Designing a minibinder for a Nocardia tautomerase family protein

The target is a tautomerase family protein from Nocardia.

Target sequence: MWHIYHPPATYTEADKQEFAQAVTRSYRRWGLPDFYVVVLFHEIAAVDCYVGGRPADSTVRVVVEHLARQLEDPDMRRIMTEKLDTVMAPFTHD

Starting binder sequence: GIYVEIRFKFPNGNTFILPYDIRKDGKKVVKRWEVIRADGTVVAEHRDDEPMTLEEAFERAEEYL

Here is the predicted structure of the unmutated complex.
């Protein structure tokens, strides 16, 4: 399951759909059925986000939860984690 | 930067919690990680904030997974 926490006005509805579809395609290539892939977007107002007790800059925070029995190969777990940046980059880096 | 936190839940009930930052230059920086049992007991950890790579974090945690 993916939780994507983001500031207001970061993503359009089309951006969210494209992001979720890119995530789903990547897990399908890694051997997970599409219905296992859940992506939730959470809009967080700037006044509601603190890091270390201080107001946070507007950033994207991504929390990913895996059931590792579907990723039994240790090398696959590591490789997939390193590839997550490639999946996210179009949606988190301008 | 982007904050990413990945959690792997294993059949033995252990969870590997792997937070990292992705810097604007694309470098991934791990400052903390932990392996916990289902009851929340810490089995292994890194929490001295000395940075490491994702590869190093996986290597150090592997025997507890």
């Amino acid at each position: 399951m993916w939780h994507i926490y983001h500031p207001p006005a970061t993503y359009t509805e089309a951006d969210k759909q494209e992001f979720a579809q890119a995530v789903t395609r990547s897990y399908r290539r890694w051997g997970l059925p599409d219905f296992y892939v859940v992506v939730l977007f959470h809009e967080i107002a700037a006044v509601d986000c603190y890091v270390g007790g201080r107001p946070a800059d507007s950033t994207v925070r991504v929390v990913v939860e895996h059931l590792a029995r579907q990723l039994e190969d240790p090398d696959m777990r590591r490789i997939m984690t390193e590839k997550l940046d490639t999946v996210m980059a179009p949606f988190t880096h301008d | 930067g982007i904050y990413v936190e990945i959690r792997f839940k294993f059949p033995n009930g252990n969870t590997f919690i792997l937070p990292y930052d992705i810097r604007k230059d694309g470098k991934k920086v791990v400052k903390r990680w932990e392996v916990i049992r289902a009851d929340g007991t810490v089995v292994a950890e890194h929490r001295d904030d000395e940075p490491m790579t994702l590869e190093e974090a996986f290597e150090r945690a592997e025997e507890y997974l």

All structures and binding effects described here are computed predictions, not experimental observations.

1. What happens with P11W, at a binder loop position where proline rests against the target's R69? The variant ranks about level with the starting design, which remains the working design. Tryptophan also touches R69, and the binder's I6 picks up the target's V64, but the large ring seems to offer no advantage.

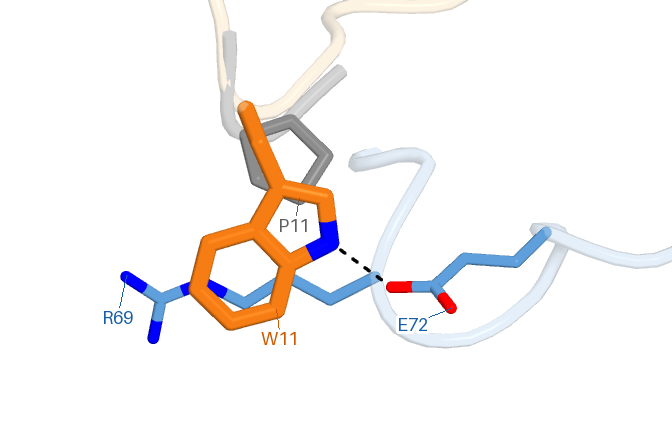
P11W is shown near R69 and E72, with the old side chain gray, the new one orange and target residues blue. Throughout, dashed lines are the polar contacts of just the one model drawn; the text counts only contacts that most of the models share.

2. The binder's F10, in its first strand, lies against the target's A68 and R77, so what does adding a hydroxyl with F10Y do? The variant underperforms in silico. Tyrosine keeps those contacts and hydrogen-bonds to R77, but the binder's E62 loses its salt bridge to R77 and its contact with the target's P74. The new bond may come at the expense of a more useful one.

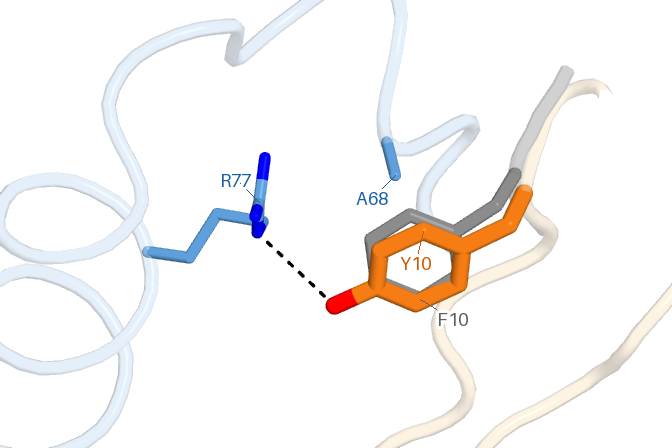
F10Y is shown with the target's A68 and R77.

3. How does P11E fare, putting an acid where proline meets the target's R69? By the score, it makes little difference. Glutamate forms a salt bridge with R69, while the binder's I6 trades the target's T81 for V64. A charge pair in a loop may repay little more than the cost of displacing water.

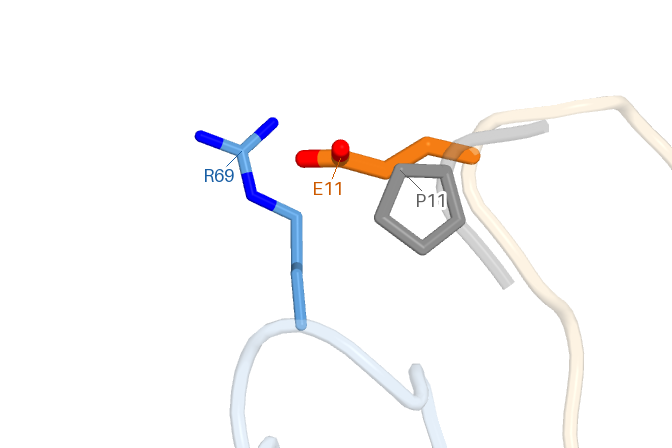
P11E is shown beside the target's R69.

4. The binder's E5 pairs its backbone with the target's V62 and V64, so what follows from E5I? The variant ranks lower. Isoleucine keeps that pairing and reaches the target's V63, but the binder's Y3 loses its backbone bond to the target's V60. Although isoleucine generally suits strands, it may shift this one slightly.

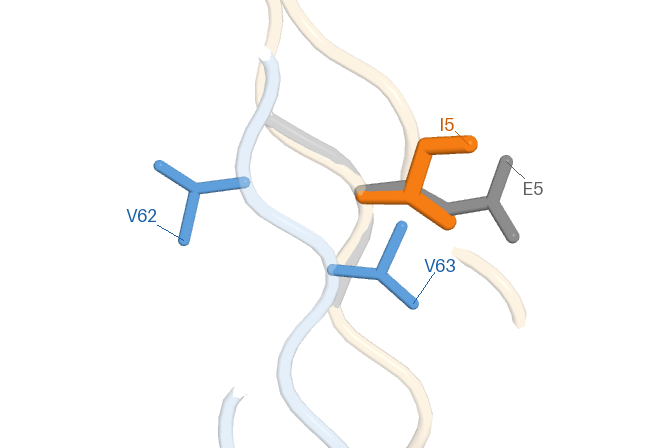
E5I is shown with the target's V62 and V63.

5. What comes of V4P, where the binder's valine sits against the target's M88? This is a poorer predicted binder. Proline only grazes the target's V62 and M88, and the binder's E62 loses the target's P74 and R77. Proline has no backbone NH and fits strands badly, so it probably disturbs how the binder sits.

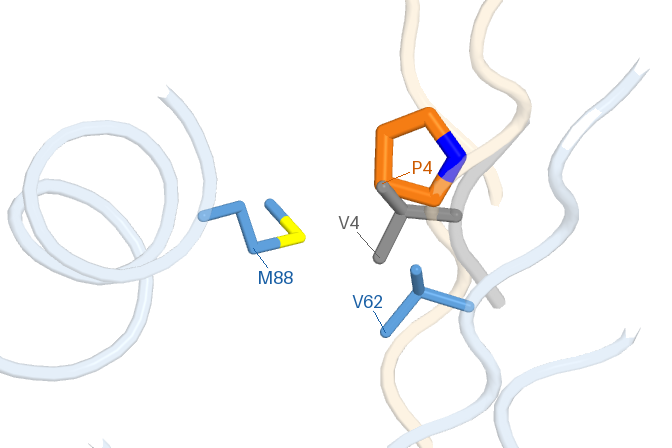
V4P is shown with the target's V62 and M88.

6. In the binder's third strand, K28 hydrogen-bonds to the backbone of the target's E82 and touches D85, so how does K28R compare? It is inferior by the score. Arginine retains both interactions and adds a salt bridge to D85. The contacts do not explain the decline.

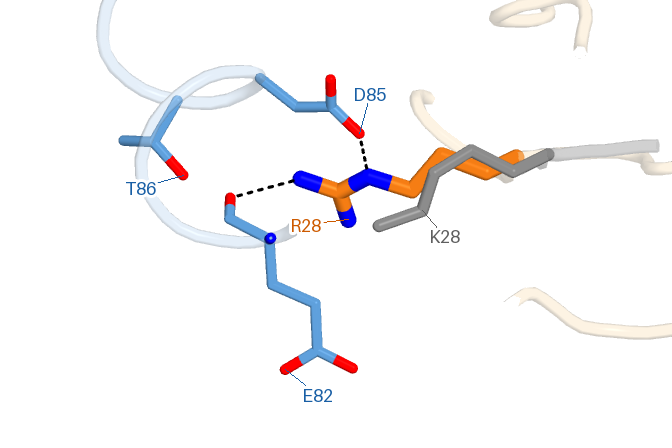
K28R is shown with the target's E82, D85 and T86.

7. What does I6Y do, replacing a first-strand isoleucine that contacts the target's helical T81 and L84? The variant ranks far higher and becomes the working design. Tyrosine keeps both contacts, extends to the target's V64 and D85, and hydrogen-bonds to D85. The binder's Y20 now bonds to D85 too, and its I2 reaches the target's M88, although its K28 loses the E82 bond and its L54 slips off T81. The ring probably fills the space between the target's strand and helix while giving its hydroxyl a polar partner.

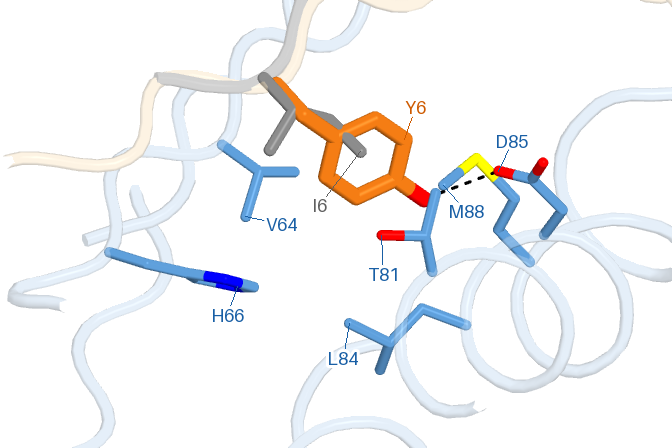
I6Y is shown with the target's V64, H66, T81, L84, D85 and M88.

8. The binder's helical L54 now only brushes the target's R78, T81, E82 and D85, so what is the effect of L54T? The ranking hardly moves, and the working design keeps leucine. Threonine makes no lasting contact with the target, suggesting that this position contributes little once Y6 is present.

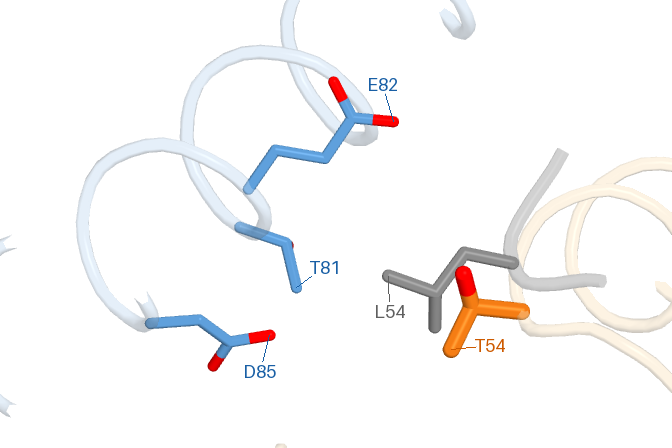
L54T is shown near the target's T81, E82 and D85.

9. What about G1S, at a binder terminus that has no stable contact with the target? The variant performs about equally in silico and is not kept. Serine comes just within reach of the target's T59, probably too loosely to matter.

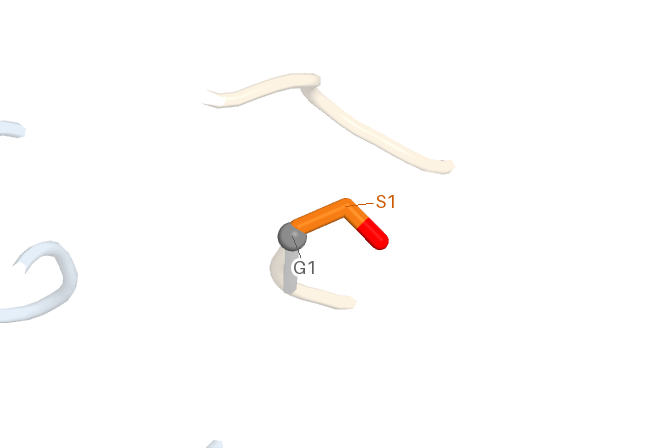
G1S is shown, with no target residue near enough to draw.

10. From the binder's helix, F58 covers the target's R77, R78 and T81, so how does F58M perform? It underperforms the working design in silico. Methionine holds R78 and T81 but loses R77, and the binder's Y6 and I22 lose packing against the target's D85. New contacts from the binder's F10 and P11 to the target's E72 do not compensate. A flexible chain probably covers this surface less well than a flat ring.

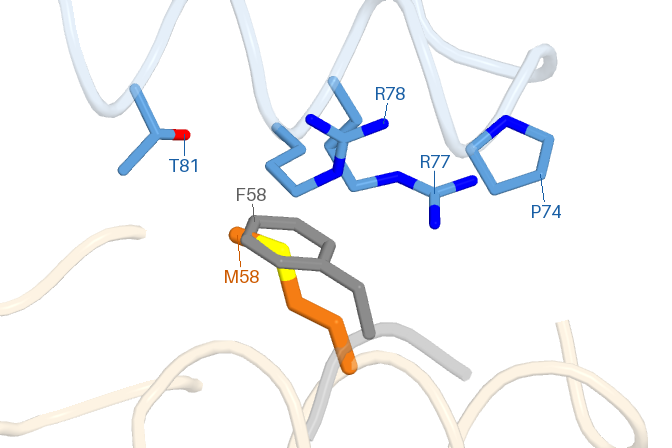
F58M is shown with the target's P74, R77, R78 and T81.

11. Where does K9F land, given that the binder's lysine touches the target's L67 and pairs through its backbone with H66 and A68? It is a comparable predicted binder, so lysine stays. Phenylalanine preserves these interactions and adds the target's E65, which also forms a salt bridge with the binder's R7. The backbone pairing seems to matter more here than the side chain.

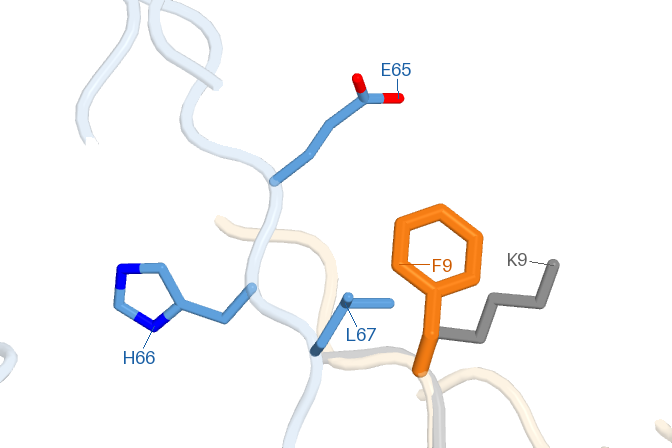
K9F is shown with the target's E65, H66 and L67.

12. How does V4L change things at the binder valine that meets the target's M88? The variant is far inferior by the score. Leucine touches both the target's V62 and M88, while the binder's I2 loses M88. Together with the proline result, this suggests a snug site suited to valine's compact, strand-favoring shape, though the contact changes alone hardly explain so large a drop.

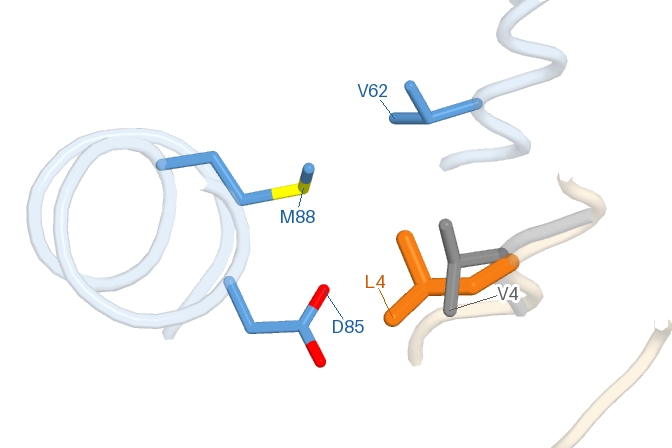
V4L is shown with the target's V62, D85 and M88.

13. The binder's loop residue N12 makes no sustained contact with the target, so what results from N12D? The variant outperforms the working design in silico and replaces it, carrying I6Y along. Aspartate makes no steady contact either, and the only gain is distant, between the binder's I2 and the target's V60. The charge might settle the loop or complement the target's arginines at long range, but the contacts leave the cause open.

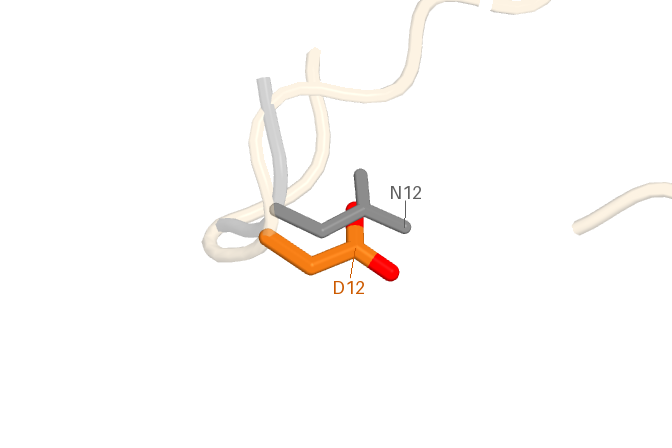
N12D is shown, with no target residue within drawing range.

14. What is the effect of F8L, where the binder's ring nestles among the target's H66, A68, L71 and R77? This is a far poorer predicted binder. Leucine fails to reach L71, and the binder's Y6 turns to H66, giving up the target's L84 and its hydrogen bond to D85. The larger ring probably both fills this pocket and holds Y6 in position.

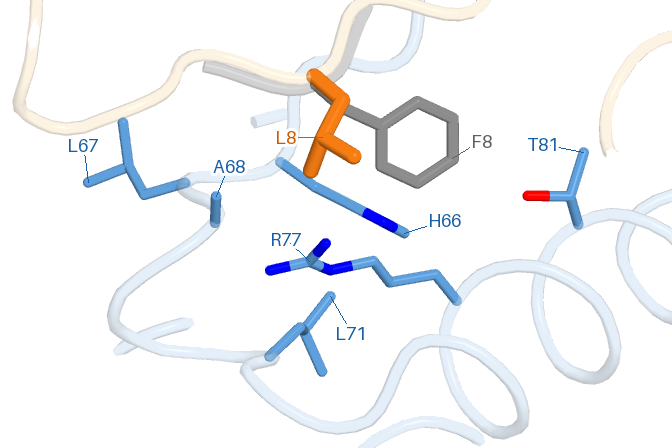
F8L is shown with the target's H66, L67, A68, L71, R77 and T81.

15. The binder's R7 touches the target's E65 and pairs its backbone with V64 and H66, so how does R7H rank? It ranks about the same, and arginine is retained. Histidine maintains those interactions and adds the target's V63. As at position 9, backbone bonds probably do most of the work.

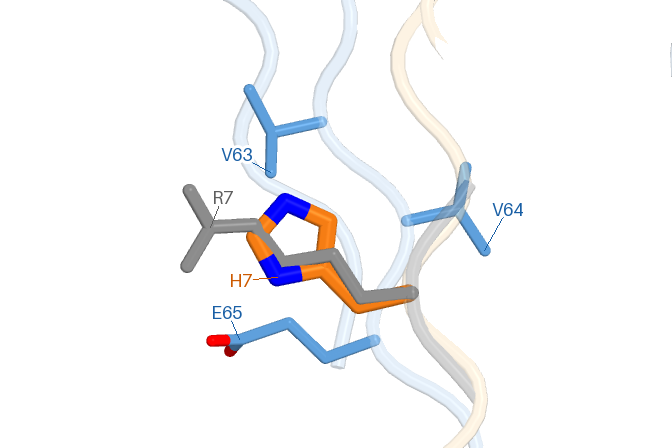
R7H is shown with the target's V63, V64 and E65.

16. What happens when F58L replaces the binder ring lying over the target's R77, R78 and T81? The variant ranks far lower. Leucine reaches only R78, the binder's E55 loses that same arginine, and its Y6 and I22 lose packing with the target's D85. Methionine kept T81 and suffered less, which suggests that breadth of coverage matters more than hydrophobicity alone.

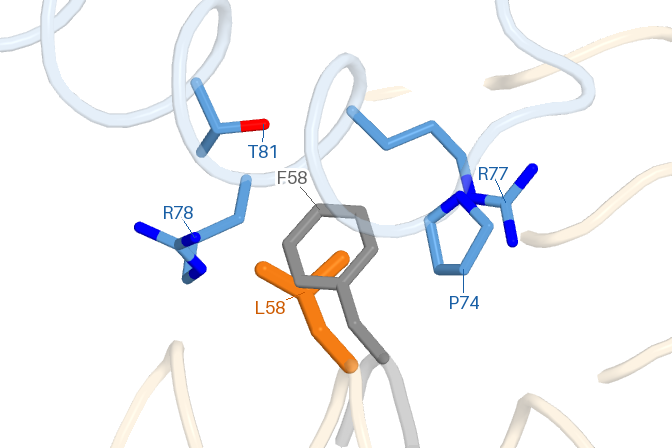
F58L is shown with the target's P74, R77, R78 and T81.

17. With I6Y and N12D in place, how does E5I fare at the binder glutamate whose backbone pairs with the target's V62 and V64? It is again inferior by the score. Isoleucine keeps the pairing and touches the target's V63, and the binder's R7 gains a salt bridge to the target's E65, but the binder's V4 moves from the target's M88 to V62. In both backgrounds a nearby contact is lost, consistent with a small strand shift.

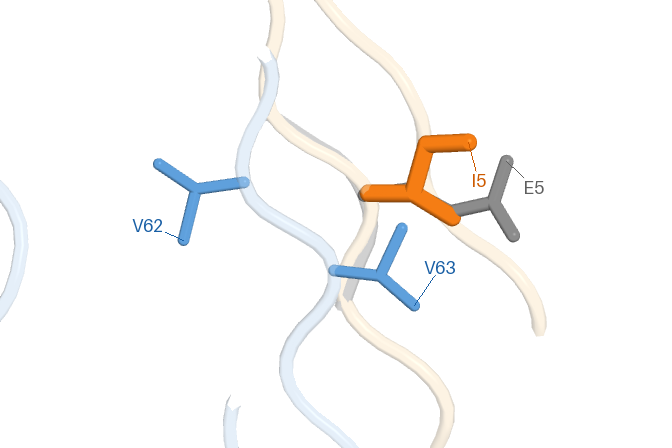
E5I is shown beside the target's V62 and V63.

The best design overall carries I6Y and N12D. It ranks far above the starting design, and its interface is predicted with confidence.

Final binder sequence: GIYVEYRFKFPDGNTFILPYDIRKDGKKVVKRWEVIRADGTVVAEHRDDEPMTLEEAFERAEEYL

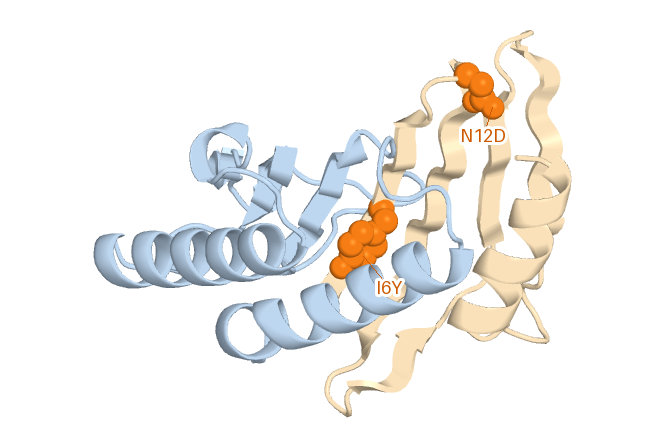
The final complex shows the target in pale blue and the binder in pale orange, with side chains that differ from the start as orange spheres.

For this target, the predictions favor a binder strand that pairs through positions 3, 5, 7 and 9 with the target's backbone from V60 to A68. The side chains at 7 and 9 tolerate the changes tried, whereas glutamate is preferred to isoleucine at 5. The strand's other face is more selective. It favors compact valine at 4 against the target's M88, tyrosine at 6 spanning V64 to D85, phenylalanine at 8 reaching L71, and phenylalanine at 10 beside A68 and R77.

Elsewhere in the binder, the predictions favor phenylalanine at 58 across the target's R77, R78 and T81, lysine over arginine at 28 near D85, and aspartate at 12. The binder's Y20 bond to D85 and E62 salt bridge to R77 also look worth preserving, while positions 1, 11 and 54 appear permissive. The changes to avoid are proline or leucine at 4, an added hydroxyl at 10, and aliphatic replacements for the rings at 8 and 58. An extra salt bridge or hydrophobic contact does not by itself make a better predicted binder.